Designing a minibinder against the signal recognition particle 19 kDa protein

A tryptophan, paired with a second tryptophan just past two prolines, is the landmark of this site on the signal recognition particle 19 kDa protein from Methanobacteriaceae. Arginines and lysines lie around this ring-rich loop, and the binder, a 68-residue miniprotein, meets the surface with two helices. The structures and binding outcomes described here all come from computation, and none has been measured.

Target: MNLIIWPTYLDSRKSRSEGRRVPLEYAVESPTASEILRAARKLQLEASMESDRAYPPSWWESSGRVVVEYNGKKSELLPKIARLVRSSRKR

Starting binder: MSEKEKKLIALLAEFKEWLEEEFRDILQDAVDMGLSKEEVKEDFKDFEVRYRRYLKHFIKQVKEIIAQ

The two are predicted to dock like this:
């Protein structure tokens, strides 16, 4: 099953009403689609990036998005992706 | 098909894709995490904020295409 992951979902700068889907404790400041793609691949998931897409409620920001092939729960995947993005930034 | 019609169809397709993804995610989260009625209500309230913002923008885009 193909899941869509918008960078907004993981963004600590965004409220839940603006589109954040993970708790702030997992969130990342201004995550990029490239970082999300790399995190998905570290989880050994088939993933691709669509660079010129904008999250519709934030249509003025062209963040891109990541499409991930995943058969589990999106609510469990998003925190794992966020944690990996944070980990990659600490190094 | 006219250029106006092509642009309107594309705009509608983008709106439909987003709306379906938002609803799917809200409903799937409710099932997956066993959310209470109150928690689901909160998720829909957050969605309403995003929907109203996008709908206003969508309507403006339609008007701009029509005026071309």
């Amino acid at each position: 099953m193909n899941l869509i992951i918008w960078p907004t979902y993981l963004d600590s700068r965004k409220s839940r009403s603006e589109g954040r889907r993970v708790p702030l404790e997992y969130a990342v400041e201004s995550p990029t689609a490239s970082e999300i793609l790399r995190a998905a691949r570290k989880l050994q998931l088939e993933a691709s990036m669509e660079s010129d897409r904008a999250y519709p409620p934030s249509w003025w920001e062209s963040s891109g998005r990541v499409v991930v092939e995943y058969n589990g729960k999106k609510s469990e995947l998003l925190p794992k992706i966020a944690r990996l993005v944070r980990s990659s930034r600490k190094r | 098909m006219s250029e106006k019609e092509k642009k309107l169809i594309a705009l509608l397709a983008e709106f439909k894709e987003w709306l379906e993804e938002e609803f799917r995610d809200i409903l799937q989260d409710a099932v997956d995490m066993g959310l209470s009625k109150e928690e689901v209500k909160e998720d829909f309230k957050d969605f309403e904020v995003r929907y109203r913002r996008y709908l206003k923008h969508f309507i403006k885009q339609v008007k701009e295409i029509i005026a071309q």

Each step mutates the working design, the best binder so far, and is judged against it.

Step 1. Glu17→Val + Ile26→Val + Tyr54→Trp is expected to weaken binding greatly. No reliable complex emerges, so only the old contacts offer clues. Glu17, on the binder's first helix, forms salt bridges with target Arg53 and Arg65, which valine cannot do. Tyr54, on the second helix, rests against target Pro56, while Ile26 has no lasting contact. The lost charge is a plausible cause, but the mutations cannot be separated.

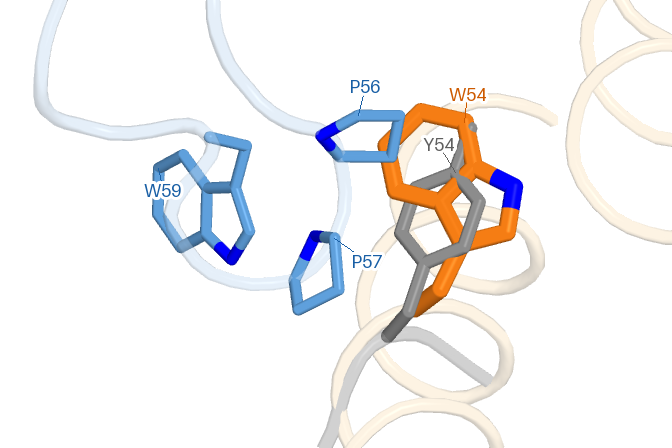
Tyr54→Trp beside target Pro56, Pro57 and Trp59, with the old side chain in gray, the new one in orange and target residues in blue. In every panel, a dashed line is a polar contact in that particular model; the text goes by what most predictions agree on, which may be fewer bonds.

Step 2. For Asp46→Asn + Arg50→Leu + Tyr54→Phe, the prediction is reduced binding, with no dependable placement on the target. All three lie on the second helix. Asparagine gives up the charge that pairs Asp46 with target Arg16, leucine cannot copy the hydrogen bond from Arg50 to that residue's backbone, and phenylalanine keeps the ring of Tyr54 without its hydroxyl.

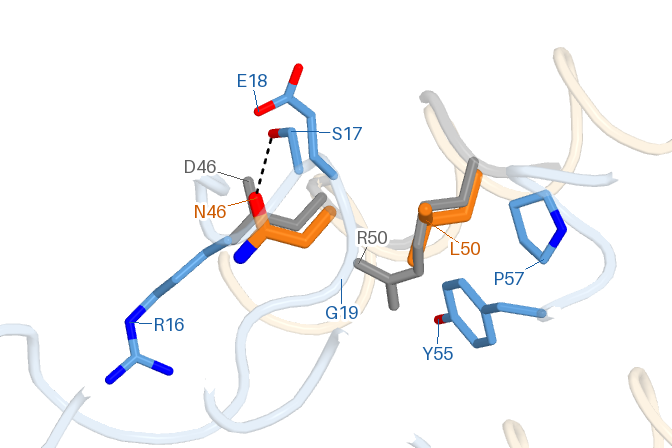
Arg50→Leu and Asp46→Asn with target Arg16, Ser17, Glu18, Tyr55 and Pro57.

Step 3. If the binder takes on Glu17→Asp + Glu21→Leu + Arg53→Glu, its modelled engagement is severely impaired, and its position becomes uncertain. Aspartate shortens the reach toward the target's arginines, and leucine cannot keep the salt bridge from Glu21 to target Lys74. The binder's own Arg53, which lies against target Trp60, has its charge reversed. Any of these could contribute.

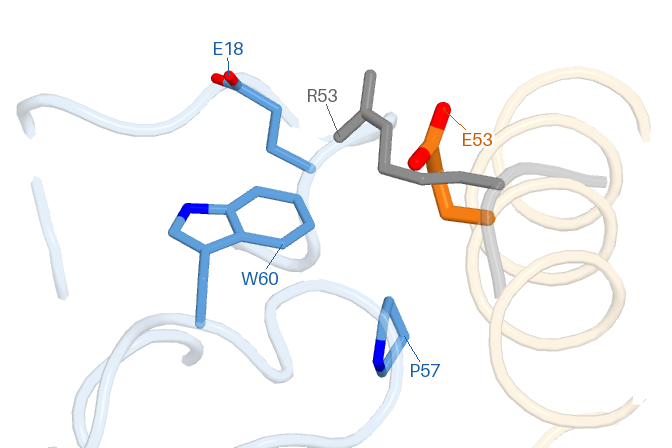
Binder Arg53→Glu near target Glu18, Pro57 and Trp60.

Step 4. Arg50→Leu alone is expected to weaken binding. Besides bonding to the backbone of target Arg16, the arginine lies across target Ser17, Glu18, Tyr55 and Pro57, linking two stretches of the site. The mutant has no trustworthy pose, which suggests that the starting design relies on this long, polar side chain.

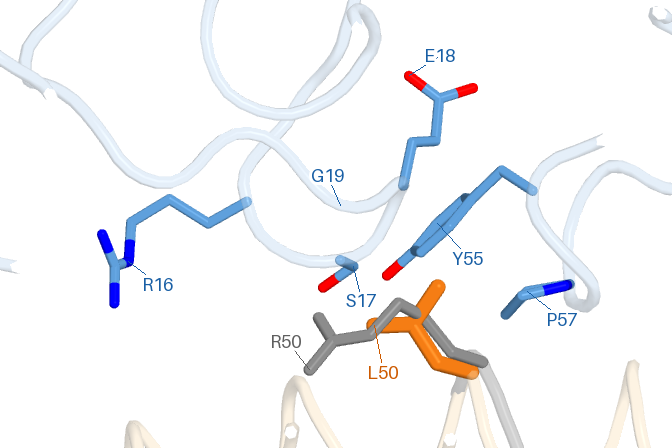
Arg50→Leu among target Arg16, Ser17, Glu18, Gly19, Tyr55 and Pro57.

Step 5. The prediction for Lys41→Arg is essentially unchanged binding. One positive side chain replaces another on the second helix, and neither makes steady contact with the target. The starting sequence remains the working design.

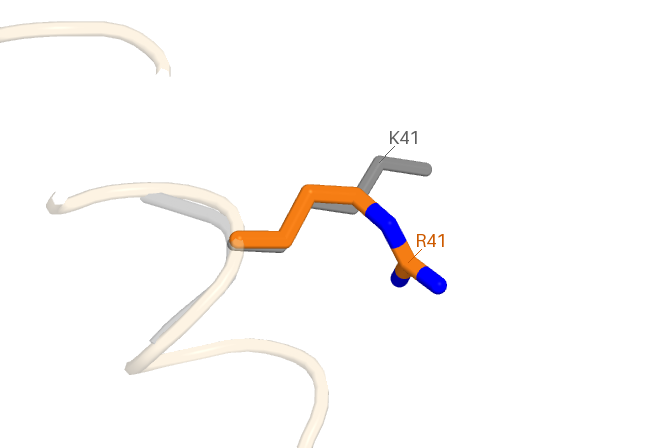
Lys41→Arg, with no target residue near enough to be drawn.

Step 6. With Met33→Lys, engagement is predicted to be enhanced. The methionine, on the first helix, sits against target Ser75, whereas the lysine only grazes it. The contacts do not explain the gain, though a charged side chain may suit this polar edge better. Lys33 enters the working design.

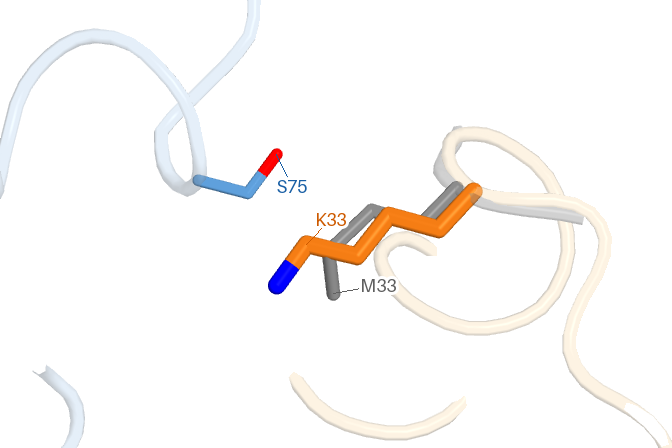
Met33→Lys beside target Ser75.

Step 7. Glu21→Asn + Arg50→Leu + Tyr54→Phe is expected to weaken binding. Asn21 stays against target Ile4 and exchanges the salt bridge with Lys74 for a hydrogen bond to Tyr9. Leu50 loses the target's Arg16 backbone and Tyr55, while Phe54 still covers Pro56. Elsewhere, binder Glu22 moves its hydrogen bond from target Tyr55 to Tyr9, and binder Asp46 gains one to Ser17. Step 4 makes Leu50 a suspect, without clearing the others.

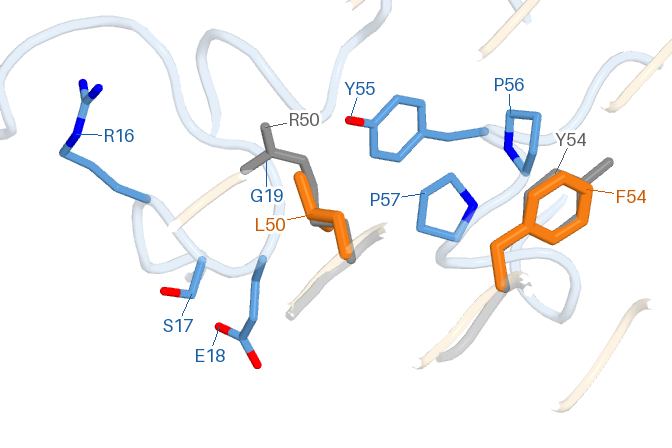
Arg50→Leu and Tyr54→Phe with target Arg16, Ser17, Glu18, Tyr55, Pro56 and Pro57.

Step 8. For Trp18→His + Glu21→Gln + His57→Arg, the prediction is sharply reduced binding, and no convincing complex forms. Trp18 lays a broad ring over target Pro56 and Pro57, a favorable pairing that the smaller histidine would probably reproduce poorly. Glutamine also removes the charge facing target Lys74, and arginine replaces the ring that meets target Trp59. Their shares in the loss are unknown.

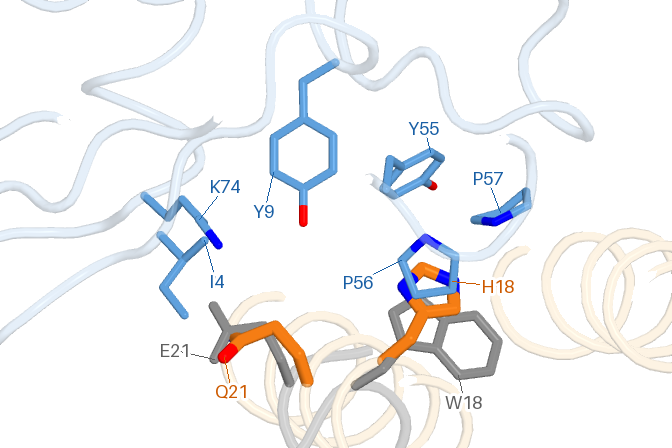
Trp18→His and Glu21→Gln with target Ile4, Tyr9, Pro56, Pro57 and Lys74.

Step 9. If the binder takes on Asp29→Gln + Asp46→His + His57→Leu, its modelled engagement is impaired. Gln29 loses a faint contact with target Ser75. His46 stays against target Arg16 and Ser17, adding a hydrogen bond to the serine, and Leu57 still meets Trp59. Binder Arg53, however, leaves target Trp60, so a poorer fit at the tryptophans may outweigh the new bond.

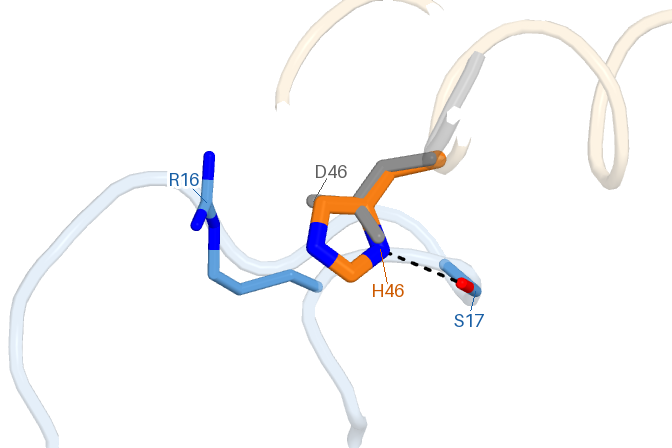
Asp46→His beside target Arg16 and Ser17.

Step 10. Glu21→Arg + Lys33→Met + Tyr54→Asp is expected to weaken binding greatly. With no reliable pose, the reasons are conjecture. Arginine would put a positive charge near target Lys74, methionine undoes step 6, and aspartate removes the ring that covers target Pro56.

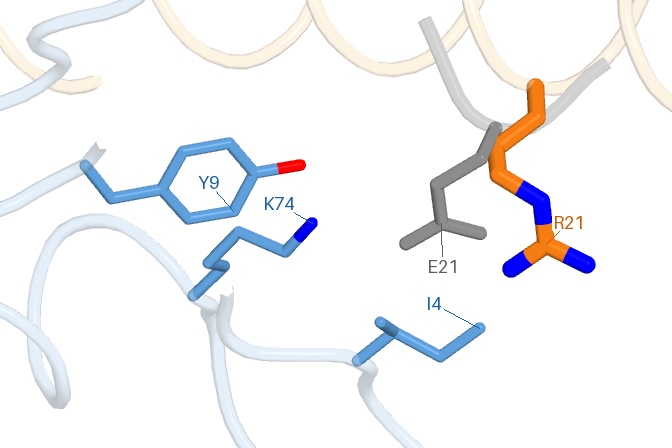
Glu21→Arg near target Ile4, Tyr9 and Lys74.

Step 11. For Glu21→Asn alone, the prediction is stronger binding. As in step 7, the asparagine keeps target Ile4 and trades the Lys74 salt bridge for a hydrogen bond to Tyr9. Binder Glu17 now reaches Ile4 too. A short, neutral amide seems to fit beside this hydrophobic residue better than a longer acid does. Asn21 is kept, and the loss in step 7 now points to its companions.

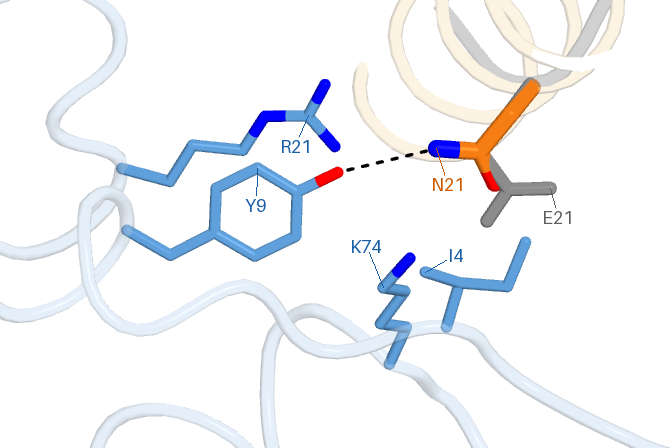
Glu21→Asn with target Ile4, Tyr9, Arg21 and Lys74.

Step 12. With Glu22→Lys + Lys33→Ser + Asp46→Asn, engagement is predicted to be severely impaired, and the binder finds no well-defined position. Glu22 pairs with target Arg21 and hydrogen-bonds to Tyr55, so lysine would turn an attraction into a repulsion. This is the likeliest cause, although the accompanying mutations also alter contacts, at target Ser75 and at Arg16 and Ser17.

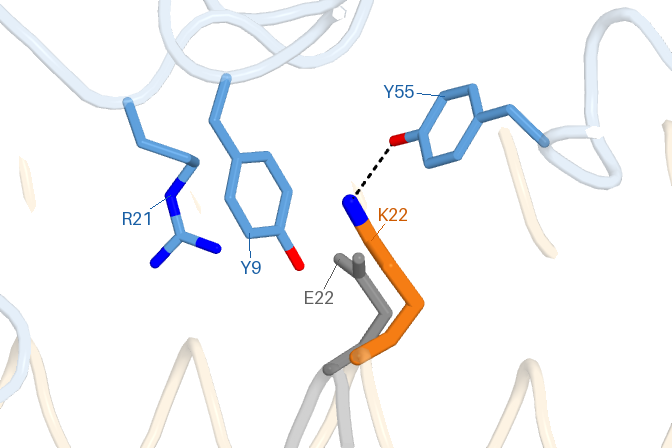
Glu22→Lys with target Tyr9, Arg21 and Tyr55.

Step 13. Arg50→His is expected to weaken binding greatly, leaving no credible pose. The short, rigid ring probably cannot span the gap from the target's Arg16 backbone to Tyr55 and Pro57. It may also fit this space less well than leucine, which stays in place in step 7.

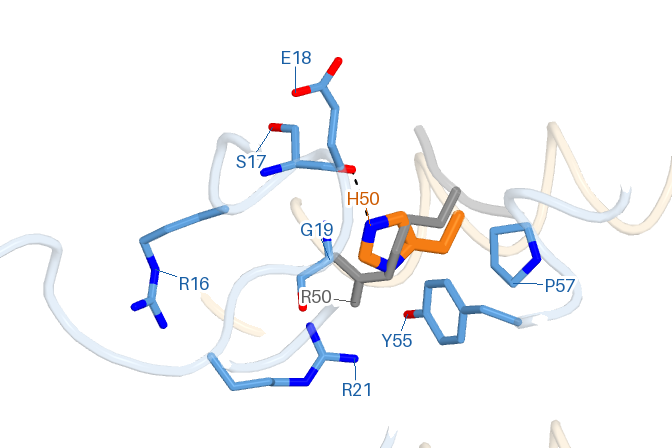
Arg50→His among target Arg16, Ser17, Glu18, Gly19, Tyr55 and Pro57.

Step 14. The prediction for Val49→Gln is reduced binding. The valine, on the second helix, touches target Ser17, and glutamine keeps that contact while adding a hydrogen bond. The contacts alone do not account for the loss. Perhaps the bond fails to repay the cost of ordering a flexible side chain and stripping away its water.

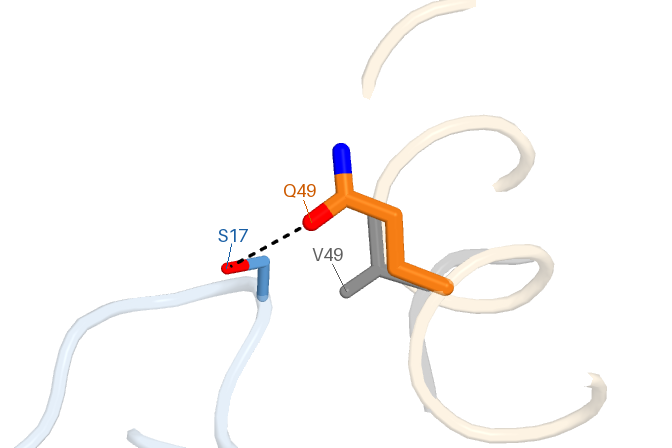
Val49→Gln beside target Ser17.

Step 15. If the binder takes on Arg53→Tyr, its modelled engagement is impaired. The arginine lies against target Trp59 and Trp60, where its flat, positive end can interact favorably with aromatic rings. Tyrosine loses both and merely brushes Pro57. A salt bridge from binder Asp43 to target Arg16 appears but evidently does not compensate.

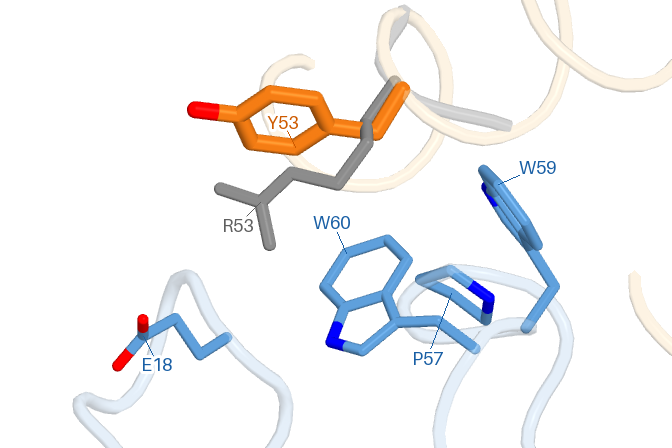
Binder Arg53→Tyr with target Glu18, Pro57, Trp59 and Trp60.

Step 16. His57→Val is expected to weaken binding greatly. Valine still touches target Trp59, but other contacts shift. Binder Arg53 leaves target Trp60 and pairs with Glu18, binder Arg50 loses Tyr55, and binder Glu17 loses Ile4. The Trp60 contact also disappears with Leu57 in step 9, suggesting that histidine helps seat the helix in a way these aliphatic residues do not.

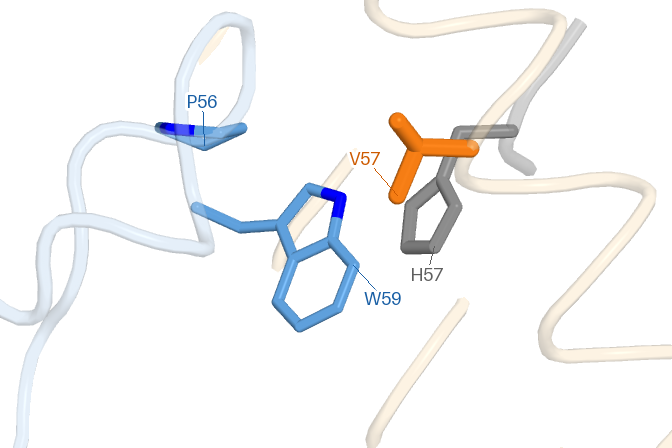
His57→Val beside target Pro56 and Trp59.

Step 17. For Gln28→Asn + Asp46→Tyr + Arg50→Leu, the prediction is stronger binding. Position 28 stays clear of the target. Tyr46 lies against target Arg16 and Ser17, and Leu50 covers Ser17, Glu18, Gly19 and Pro57, again without the backbone bond or Tyr55. Binder Glu22 gains a hydrogen bond to target Tyr9, Asp43 a salt bridge with Arg16, and Tyr54 a contact with Pro57. The large tyrosine may make up for the smaller leucine, but no variant isolates it. All three are carried forward.

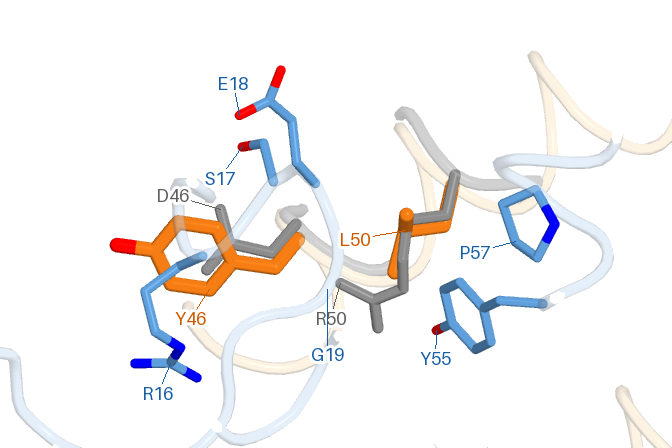
Arg50→Leu and Asp46→Tyr with target Arg16, Ser17, Glu18, Gly19 and Pro57.

Step 18. With Arg24→Ser + Asp43→Asn + Tyr51→Leu, engagement is predicted to be enhanced. Asn43, on the second helix, replaces a salt bridge to target Arg16 with a hydrogen bond. Positions 24 and 51 make no lasting target contact before or after. The contacts leave the gain unexplained, and it may arise within the binder itself. All three join the working design.

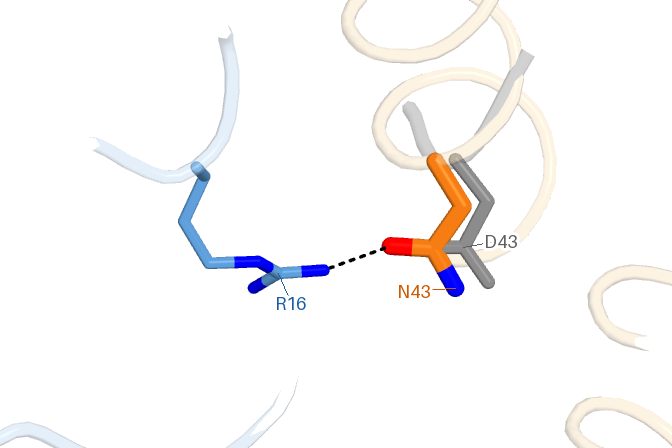
Asp43→Asn beside target Arg16.

The design from step 18 is the best overall, with a confidently modelled interface and far stronger predicted binding than the start. It carries Glu21→Asn + Arg24→Ser + Gln28→Asn + Met33→Lys + Asp43→Asn + Asp46→Tyr + Arg50→Leu + Tyr51→Leu.

Final binder: MSEKEKKLIALLAEFKEWLENEFSDILNDAVDKGLSKEEVKENFKYFEVLLRRYLKHFIKQVKEIIAQ

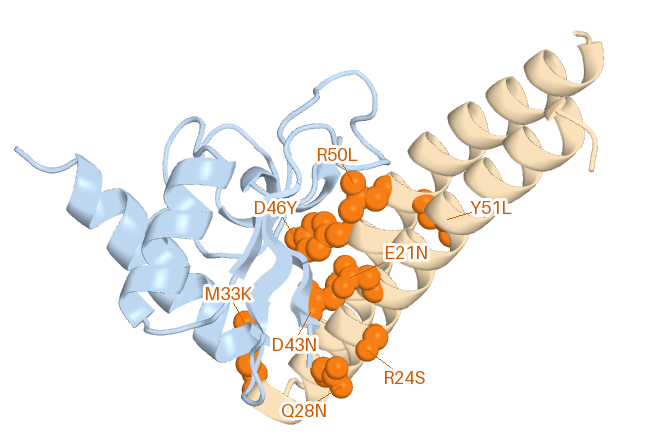
The whole final complex, with the target in pale blue, the binder in pale orange and the side chains that differ from the start as orange spheres.

On the first helix, the predictions favor acids facing the target's positive residues: Glu17 at Arg53 and Arg65, Glu22 at Arg21, and Asp25 at Arg21 and Lys74. Between them they favor the short amide of Asn21 at target Ile4 and Tyr9, with lysine preferred to methionine at position 33. The target's prolines are covered by the rings of binder Trp18 and Tyr54, and its tryptophans are met by binder Arg53 and His57. Of these, only positions 21, 33, 53 and 57 are tested singly.

Along the target's Arg16 to Gly19 stretch, the predictions favor a compact Val49 and the combination of Asn43, Tyr46 and Leu50, with leucine succeeding only in the designs that also carry Tyr46. They argue against histidine at 50, glutamine at 49, tyrosine at 53 and valine at 57, and, less directly, against positive charges at 21 or 22. An added hydrogen bond or salt bridge is no sure sign of improvement here, particularly when it comes with lost contact at the tryptophans.